A phenylalanine on a loop, flanked by histidines, valines and a cysteine, marks this site on the EIIA type-1 domain of the Klebsiella pneumoniae PTS system N-acetylglucosamine-specific EIICBA component. The binder is an antibody Fv. Every structure and every effect on binding described here is computed, not measured.

Target sequence: DEAFASKAVGDGIAVKPTDNIVVAPAAGTVVKIFNTNHAFCLETNNGAEIVVHMGIDTVALEGKGFKRLVEEGTDVKAGEPILEMDLDFLNANARSMISPVVCSN

Starting design: VH: QVQLQQSGPRLVRPSQTLSLTCAISGDSISTENVYWSWIRQSPSRGLEWLGRTGLGYNRYDDYAVSVKSRITVNPDTSRNQFTLQLNSVTPEDTALYYCARLVNDEYHIRAYFDYWGQGTLVTVSS VL: QSALTQPASVSGSPGQSITISCTGTSSNKLLLHADSWYQQHPDKAPKVLLYEVSKRPSGVSSRFSGSKSGNTASLTISGLQAEDQADYHCSSGFLYDSPVFGGGTKLTVL

Predicted starting complex, target first:
């Protein structure tokens, strides 16, 4: 059922989502959700800064197809929902839904 | 070598529109993964980013909340330049205005300004 | 109030090393190693010295180095020279958010 495509991209991985819900990759605090809701930053309990960025050039959609499910400053567990996507809209309108997950420190 | 050359009037009356132009040499306004920005500087507020435009896969414009209702940044591909238009100016818009090129990292997340124009001091006064 | 906090001024003698700090605020924390530093001589435009905490663009002297610890970034200038006298601005920037700047630090040499 799951059809994730994973690739190594510099300091992280890239995945192709098949589910509308984007979850926290680890326990920590959601320290930033970008204004268009297409990306967020998690500071893990051990101090790693992880960025999850949904799609390529998706900022140009101006938030369409994305919804935040939590607010900045929220403590979360691994697997806790962070963003909701409309994948039908996004696959039809985004350049690509290949999504980087990067440790920035 | 990328150079940004600014032009435009230095005195604007209150309630009018401030218009400045930034001409680009050594690069194309259509270059992917770069964004063309306006930043201003005043003694009371220091450096303040105003907005950007980019002509990547899709055009992307973004503006500072403080000026969002009054600002437009427009690319002109035929002249390889971009403009700032700031409507309904007041004396509080008096500042030194810079254009600058914003570049981002390979993940399209972090960004910084690598080339700046020479600056234009704009006074808003009766 | 500036989005990032810098000391208003610092001074040093030629040949010394000096450090300029840049501290995030509760509303503008320094995240994701996205801070950058700009040098501005009087009546001149800013010029980038460092980006992504410690990376130097081509042409920038190795005398300029950067670091970050927690919510504070630091610019260190070693072997201080007269031409280093300028204003120094820190910034935190993302493509998808408004870039923010510190209030600037005036460096006086001698």
């Amino acid at each position: 059922d799951e059809a994730f495509a994973s690739k190594a991209v510099g300091d992280g991985i890239a995945v192709k989502p098949t589910d509308n819900i984007v979850v926290a990759p680890a326990a920590g605090t959601v320290v930033k959700i970008f204004n268009t809701n297409h990306a967020f930053c998690l500071e893990t309990n051990n101090g790693a800064e992880i960025v999850v960025h949904m799609g390529i050039d998706t900022v140009a959609l101006e938030g369409k197809g994305f919804k935040r499910l939590v607010e900045e400053g929220t403590d979360v567990k691994a697997g806790e929902p962070i963003l909701e996507m409309d994948l039908d809209f996004l696959n039809a309108n985004a350049r690509s839904m290949i999504s980087p997950v990067v440790c920035s420190n | 070598q990328v150079q940004l050359q600014q032009s435009g009037p230095r005195l604007v009356r209150p309630s009018q529109t401030l218009s400045l132009t930034c001409a680009i040499s050594g690069d194309s306004i259509s270059t992917e993964n770069v964004y063309w920005s306006w930043i201003r500087q005043s003694p009371s507020r220091g450096l303040e980013w105003l907005g950007r435009t980019g002509l990547g896969y899709n055009r992307y414009d973004d503006y500072a909340v403080s000026v969002k209702s009054r600002i437009t940044v427009n690319p002109d591909t035929s002249r390889n330049q971009f403009t700032l238009q700031l409507n309904s100016v007041t004396p509080e818009d008096t500042a030194l205005y810079y254009c600058a090129r914003l570049v981002n990292d390979e993940y399209h997340i972090r960004a910084y300004f690598d080339y700046w124009g020479q600056g234009t001091l704009v006074t808003v006064s009766s | 109030q500036s989005a990032l906090t810098q000391p208003a001024s610092v001074s040093g003698s030629p040949g010394q090393s000096i450090t300029i700090s840049c501290t995030g605020t509760s509303s503008n924390k320094l995240l994701l190693h996205a801070d950058s530093w700009y040098q501005q001589h009087p009546d001149k435009a800013p010029k980038v010295l460092l980006y992504e905490v410690s990376k130097r663009p081509s042409g920038v002297s190795s005398r300029f180095s950067g670091s970050k610890s927690g919510n504070t970034a630091s610019l260190t200038i070693s072997g201080l020279q007269a031409e280093d006298q300028a204003d120094y601005h820190c910034s935190s920037g993302f493509l998808y958010d408004s870039p923010v700047f510190g209030g600037g630090t005036k460096l006086t040499v001698l």

Numbering is sequential along each chain. Binder residues carry VH or VL, and residues without that label belong to the target. Each variant is made from the working design, the best so far, and compared with it.

The first variant combines VH E32N and VL L32F. VH Glu32, in CDR-H1, only grazes Arg95, while VL Leu32, in CDR-L1, rests on Cys41 and Val51 and hydrogen bonds to Glu49 through its backbone. For this binder, the pair is predicted to be about binding-neutral, so the starting design stays. VL Phe32 extends to Ile50 and Ser104, but the Fv moves and VH Tyr107 loses its hydrogen bonds to the Val9 and Gly10 backbone. Gains and losses may cancel.

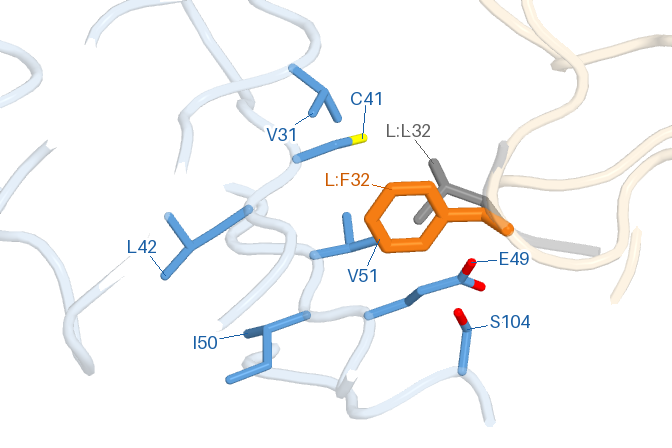
VL L32F beside Cys41, Glu49 and Val51, with the old side chain gray, the new one orange and target residues blue. Each close-up shows one of several predicted models, with close polar atoms joined by dashes; some don't hold up in repeat predictions, and the text doesn't count them.

Next come VH Y57Q and N58W, in CDR-H2, with VL L32M. VH Tyr57 lies against Arg95, VH Asn58 against Ala60, and VL Leu32 against Cys41 and Val51. Taken as a whole, the modelled variant may well bind less tightly than the working design. It cannot be placed reliably on the target, so contacts offer no explanation.

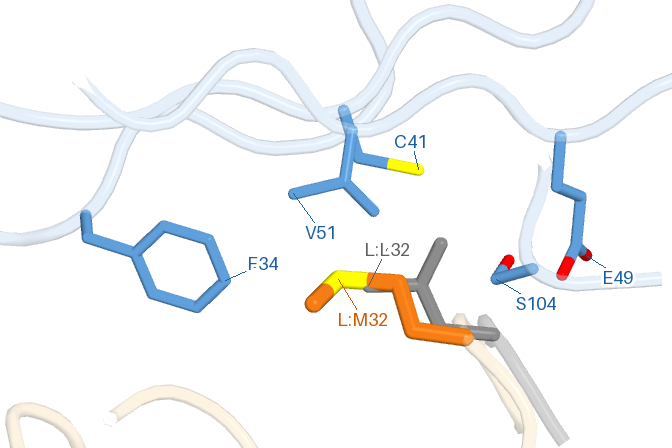
VL L32M with Cys41, Glu49 and Val51.

VL F94Y and D97S both fall in CDR-L3. VL Phe94 touches Lys32 and Phe34, the loop phenylalanine, while VL Asp97 forms a salt bridge with Lys32 and a hydrogen bond with Asn35. Were the binder to take on both, the predicted result would be a large loss of binding. No dependable structure emerges, though removing the negative charge beside Lys32 is a plausible cost.

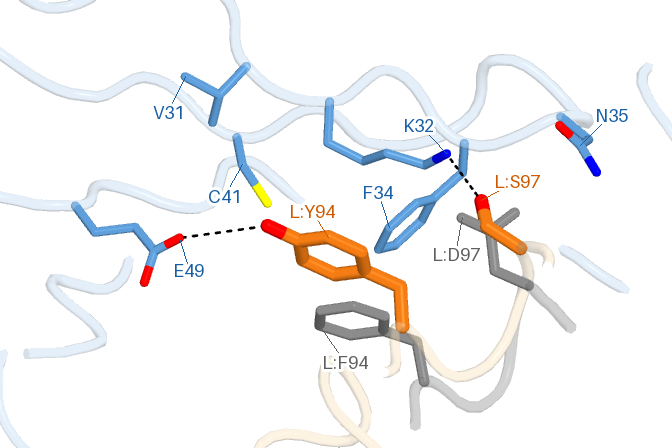
VL F94Y and D97S with Lys32, Phe34 and Asn35.

VL L32F returns, now with VH I109L in CDR-H3. Both old side chains contact Val51, and VL Leu32 also meets Cys41. For this binder, the pair is predicted to help binding, and it enters the working design. The Fv resettles, with VH Leu109 reaching Phe34, Val51 and His53, and VL Phe32 spreading over strand residues that include Val31, Cys41 and Val51. Fuller cover of this largely nonpolar patch probably helps, though neither mutation is tested alone.

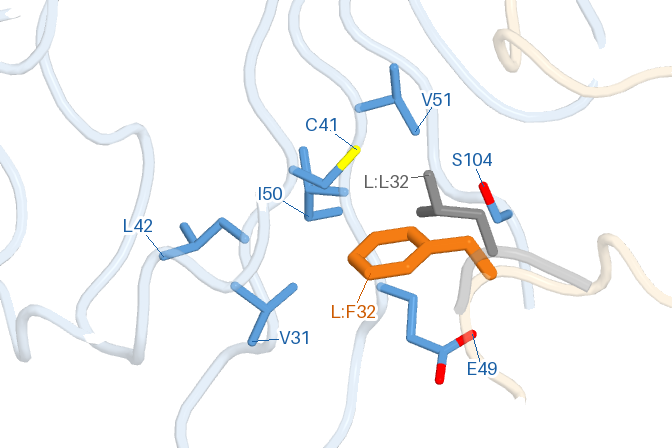
VL L32F with Val31, Cys41, Ile50 and Val51.

VH H108R and VL L31R introduce two arginines. VH His108 hydrogen bonds to Asp11 and touches Val102, and VL Leu31 leans on Val31. As modelled, this variant may well bind less tightly than the working design. VH Arg108 makes a salt bridge with Asp11 and VL Arg31 bonds to the Val31 backbone, but VH Leu109 leaves Val51 and VH Glu32 loses a salt bridge with Arg95. The new polar contacts apparently do not repay these losses.

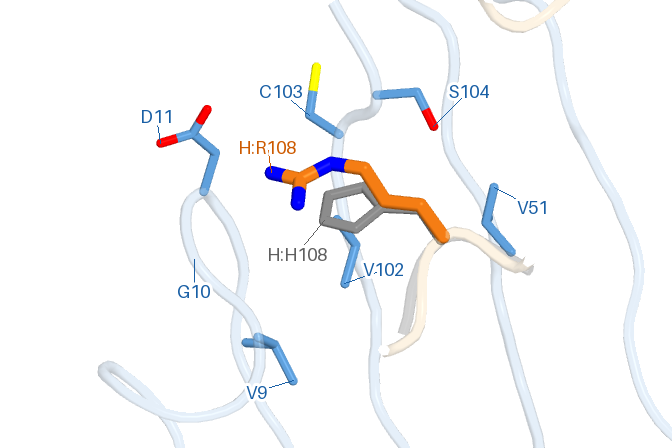
VH H108R with Asp11 and Val102.

VH L109Q and R110Q replace the leucine on Phe34, Val51 and His53 and an arginine bonded to the Ser104 backbone. Were the binder to adopt them, a loss of binding would be expected. In the altered pose, VH Gln109 only brushes the surface and VH Gln110 finds no lasting partner. A polar amide is probably a poor substitute for leucine on this hydrophobic patch.

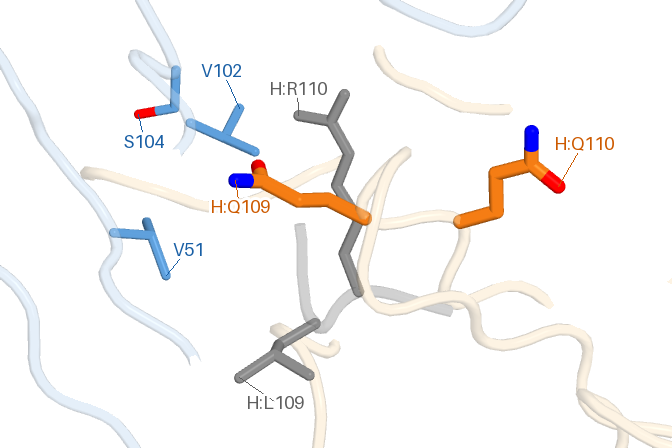
VH L109Q and R110Q with Val51, Val102 and Ser104, the old binder laid onto the new pose.

VL L31R is now paired with VL F94L. VL Leu31 contacts Val31, and VL Phe94 sits against Phe34 and Cys41. For this binder, the pair is predicted to help binding slightly, and both mutations are carried forward. VL Arg31 still lies on Val31, and VL Leu94 keeps Phe34 but gives up Cys41. The contacts do not explain the small gain.

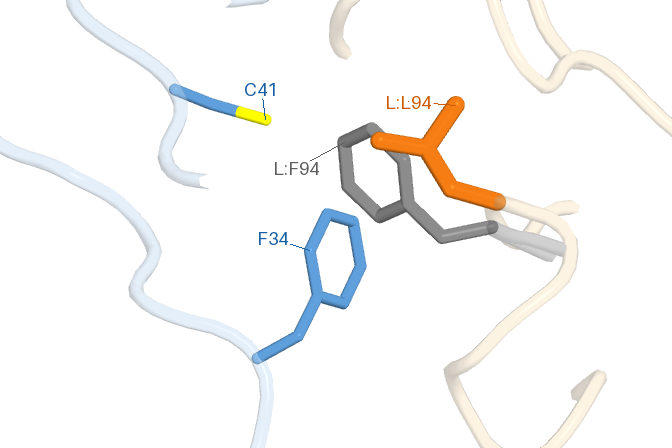
VL F94L with Phe34 and Cys41.

Another variant joins VH H108R to VL R31S. VH His108 now touches Val102 and Ser104 and bonds to the Cys103 backbone, while VL Arg31 lies on Val31. By prediction, the variant may well bind less tightly than the working design. VH Arg108 again pairs with Asp11 and VL Ser31 bonds to Glu49, but the bridge from VH Glu32 to Arg95 again disappears. Reaching Asp11 may come at the expense of contacts elsewhere.

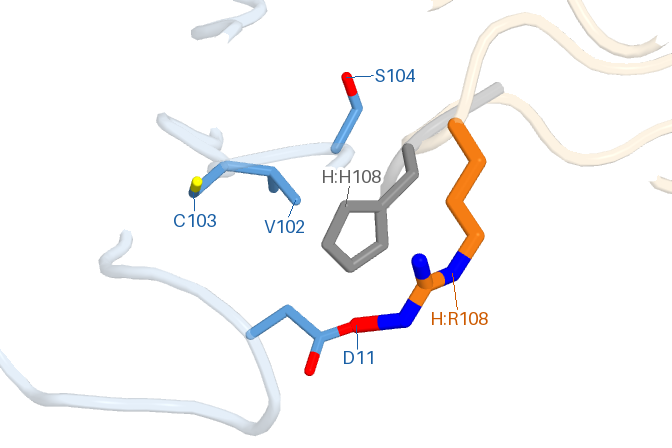
VH H108R with Asp11, Val102, Cys103 and Ser104.

VH Y107G comes with VL R31I and L94W. VH Tyr107 rests on Val9 and Pro100, VL Arg31 on Val31, and VL Leu94 on Phe34. Were the binder to take on all three, the computed result would be a loss of binding. VL Ile31 adds Lys32 and VL Trp94 spans Lys32, Phe34 and Cys41, but VH Gly107 hardly reaches the target. Glycine removes a ring and loosens the loop, which may outweigh the added packing.

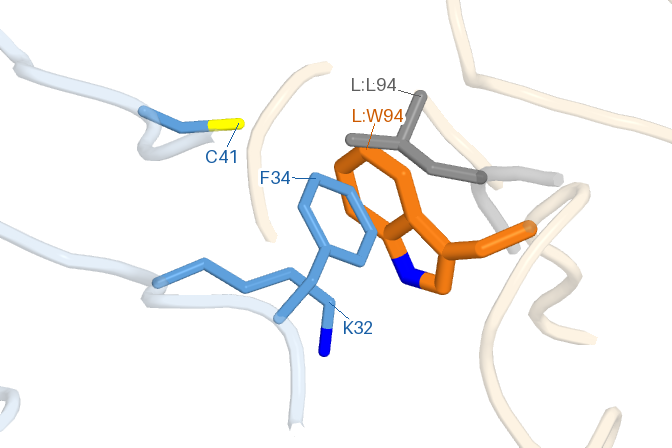
VL L94W with Lys32, Phe34 and Cys41.

VH Y57Q, H108L and L109Y are tried together. VH Tyr57 contacts Asp57 and Arg95, VH His108 the stretch from Val102 to Ser104, and VH Leu109 Phe34, Val51 and His53. For this binder, the set is predicted to hinder binding severely. The placement of the Fv is too uncertain to read, so crowding by the larger VH Tyr109 is only a guess.

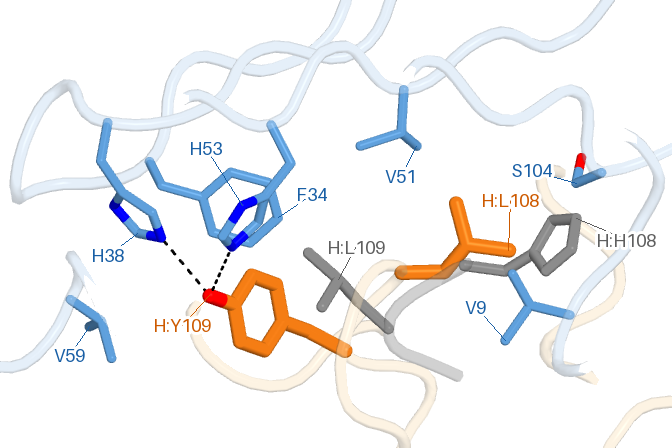
VH H108L and L109Y with Phe34, Val51, His53 and Ser104.

VH N33D is combined with VL Y96N and D97E. VH Asn33 has no stable partner, VL Tyr96 covers Phe34, His38 and Val59, and VL Asp97 pairs with Lys32. Taken as a whole, the modelled variant may well bind far more tightly than the working design, and it takes over that role.

The Fv repositions. VH Asp33 gains a salt bridge with Lys7, VL Glu97 keeps the one with Lys32, and VL Asn96 hydrogen bonds to Asn35 and Thr36. The unchanged VH Glu106 now lies on Phe34 and Val59 and bonds to His38 and His53. The smaller residue at VL 96 seems to make room for a carboxylate, a good hydrogen bond acceptor for the histidines, though the three mutations cannot be credited separately.

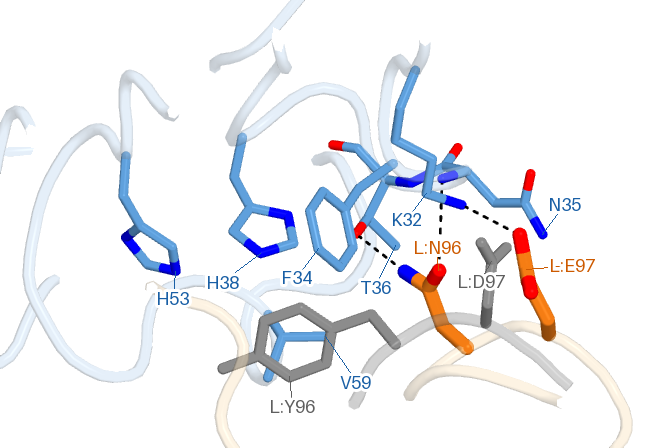
VL Y96N and D97E with Lys32, Phe34, Asn35, Thr36 and His38.

VH D33Q and H108W arrive with VL F32D. VH Asp33 pairs with Lys7, VH His108 touches Ser104, and VL Phe32 now rests on Val31 and Lys32. Were the binder to accept these, a large loss of binding would be expected. The new VH residues make only glancing contact, VL Asp32 sits near the like-charged Glu49, and VH Glu106 loses Phe34, His38 and Val59 as the Fv moves. Charge repulsion and the missing salt bridge probably both contribute.

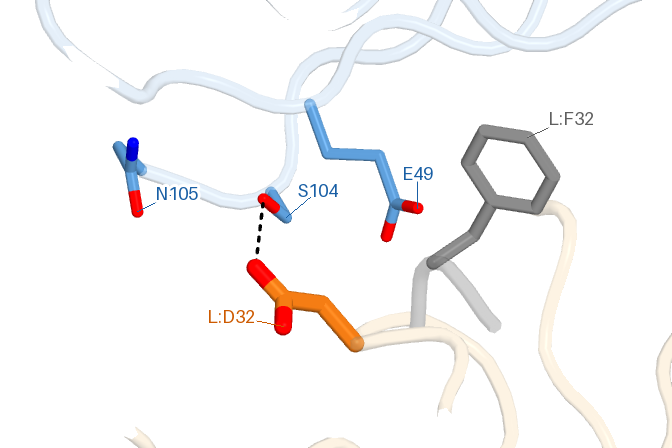
VL F32D with Glu49 and Ser104, the old binder laid onto the new pose.

VH L109W and VL H33Y enlarge two side chains. VH Leu109 sits among Phe34, Cys41 and Val51, and VL His33 hydrogen bonds to Glu49. As computed, the variant may well bind far less tightly than the working design. VL Tyr33 preserves the bond, but VH Trp109 trades Val51 for Val31 and Lys32, and VH Glu106 leaves Val59. The indole may be too large to settle where leucine fits.

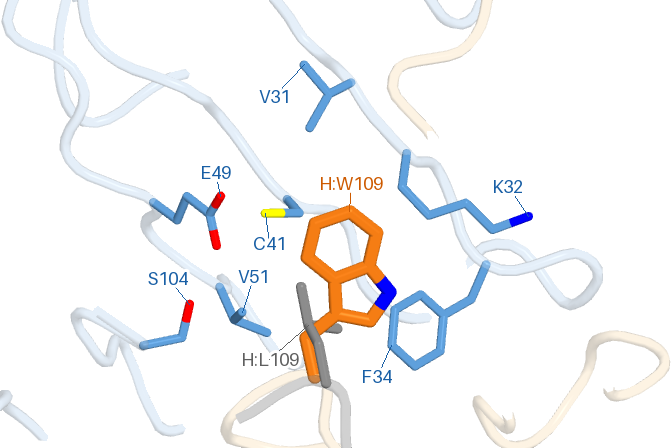
VH L109W with Val31, Lys32, Phe34, Cys41 and Val51.

VH E32Y and VL N96M replace a glutamate that bridges Lys7 and Arg95 and the asparagine bonded to Asn35 and Thr36. Were the binder to take on both, the predicted result would be a large loss of binding. VH Tyr32 turns to Asp57, and VH Asp33 also loses Lys7. VL Met96 covers Phe34, His38 and Val59, while VH Glu106 comes off Phe34 and Val59. Lost salt bridges and competition for the same surface are both likely costs.

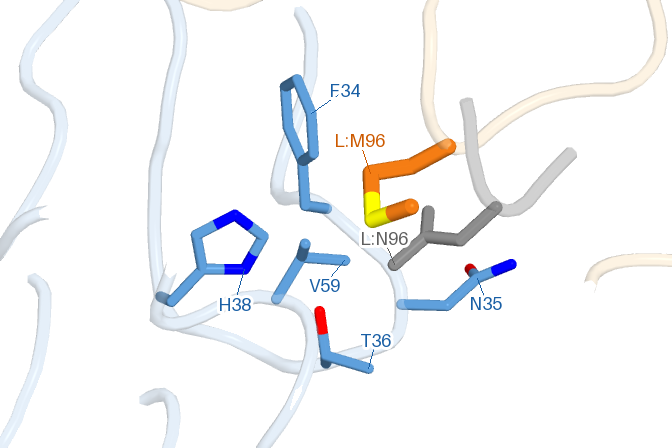
VL N96M with Phe34, Asn35, His38 and Val59.

VL L95M and N96F alter neighbouring positions. VL Leu95 only skims Phe34 and Val59, whereas VL Asn96 holds Asn35 and Thr36. For this binder, the pair is predicted to hinder binding. VL Met95 remains peripheral, and VL Phe96 gives up the hydrogen bonds to lie on Phe34, His38 and Val59. VH Glu106 again loses its packing, which suggests that a bulky residue at VL 96 displaces it.

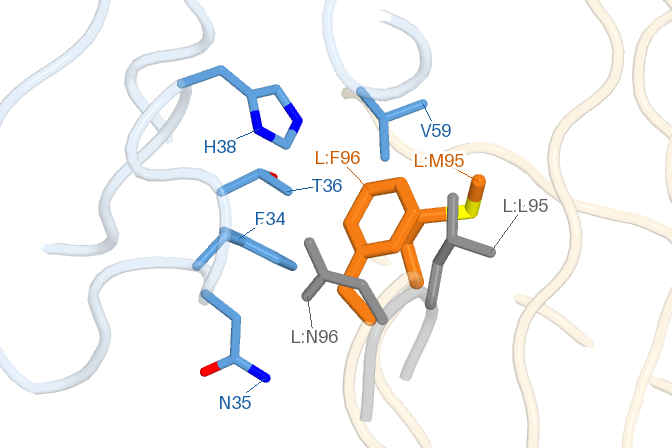
VL N96F and L95M with Phe34, Thr36, His38 and Val59.

VH Y57F accompanies VL E97R. VH Tyr57 lies along Arg95, and VL Glu97 pairs with Lys32. In the prediction, this variant may well bind far less tightly than the working design. VH Phe57 keeps Arg95, but the Fv moves, VL Arg97 goes to Phe34 and Val59, and VL Asn96 loses hydrogen bonds. Reversing the charge beside Lys32 is the likelier cause, though it is not isolated.

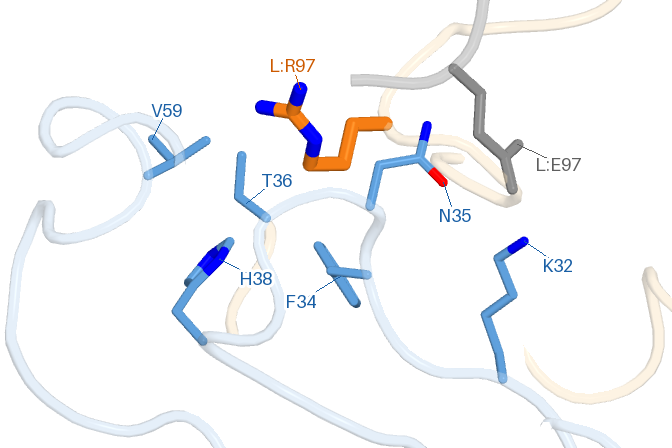
VL E97R with Lys32, Phe34 and Val59.

VH Y57G and VL R31L replace the ring on Arg95 and an arginine close to the like-charged Lys32. Were the binder to adopt them, the expected result would be a large loss of binding. VL Leu31 settles against Lys32, but VH Gly57 holds nothing, VH Asp33 loses Lys7 and VH Leu109 loses Phe34. Any relief of repulsion seems too small to make up for the missing ring and these wider losses.

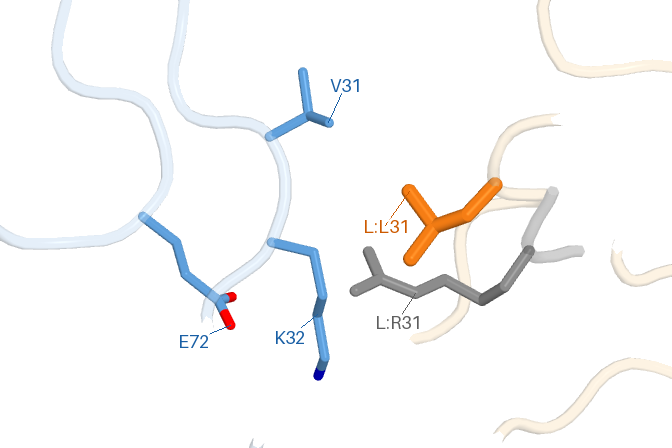
VL R31L with Val31 and Lys32.

VH D33Y and N58Y add two tyrosines. VH Asp33 pairs with Lys7, and VH Asn58 scarcely reaches Ala60. For this binder, the pair is predicted to hinder binding severely. VH Tyr33 meets Phe4 and Asp57, and VH Tyr58 lies across Asp57, Ala60 and Arg95. However, the salt bridge is gone, VH Tyr60 leaves Val59, and the VL Asn96 backbone releases Asn35. Added aromatic contact apparently cannot replace these interactions.

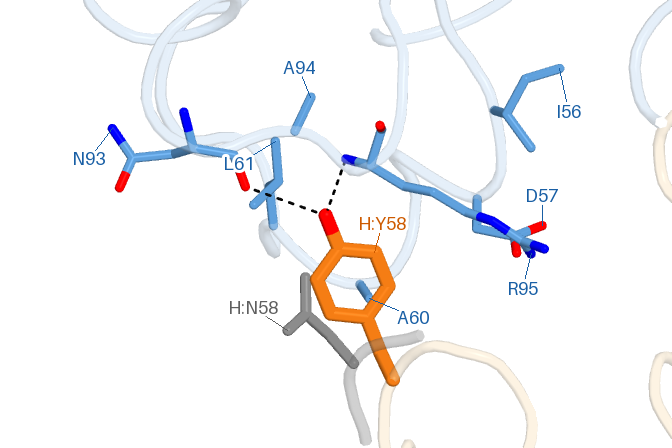
VH N58Y with Asp57, Ala60, Asn93 and Arg95.

The best design overall carries VH N33D and I109L with VL L31R, L32F, F94L, Y96N and D97E. It is predicted to bind far better than the start, and its interface is modelled with confidence.

Final design: VH: QVQLQQSGPRLVRPSQTLSLTCAISGDSISTEDVYWSWIRQSPSRGLEWLGRTGLGYNRYDDYAVSVKSRITVNPDTSRNQFTLQLNSVTPEDTALYYCARLVNDEYHLRAYFDYWGQGTLVTVSS VL: QSALTQPASVSGSPGQSITISCTGTSSNKLRFHADSWYQQHPDKAPKVLLYEVSKRPSGVSSRFSGSKSGNTASLTISGLQAEDQADYHCSSGLLNESPVFGGGTKLTVL

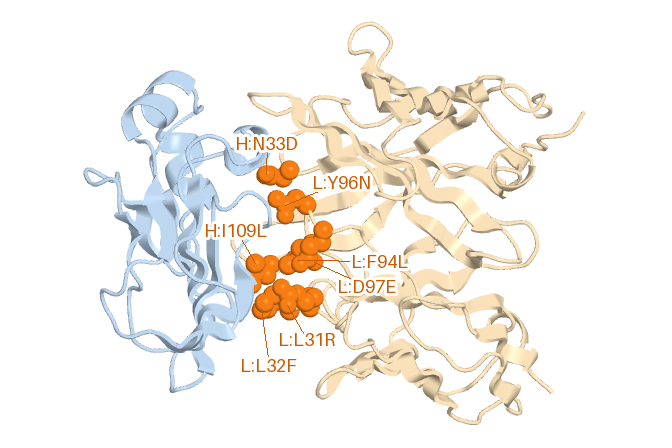
The whole final complex, with the target pale blue, the binder pale orange and side chains that differ from the start as orange spheres.

The predictions favor a closely fitted hydrophobic centre with complementary charges around it, although every variant mixes mutations and single preferences remain inferences. At the centre, they favor leucine at VH 109 against Phe34, Cys41 and Val51, and phenylalanine at VL 32 on Val31 and Lys32. A small polar asparagine at VL 96 bonds to Asn35 and Thr36 and appears to leave His38 and His53 open to VH Glu106, which is itself never varied. Around the edge, acidic residues at VH 32, VH 33 and VL 97 answer Arg95, Lys7 and Lys32, while VH Tyr57 lies on Arg95 and VH Tyr107 on His53 and Pro100.

The same predictions argue against large aromatics or glutamine at VH 109, bulky residues at VL 96, an acid at VL 32 near Glu49, and loss of the negative charge at VH 33 or VL 97. They also favor leaving VH Tyr57, VH Tyr107 and VH His108 in place, since every variant that replaces one is predicted to bind less well.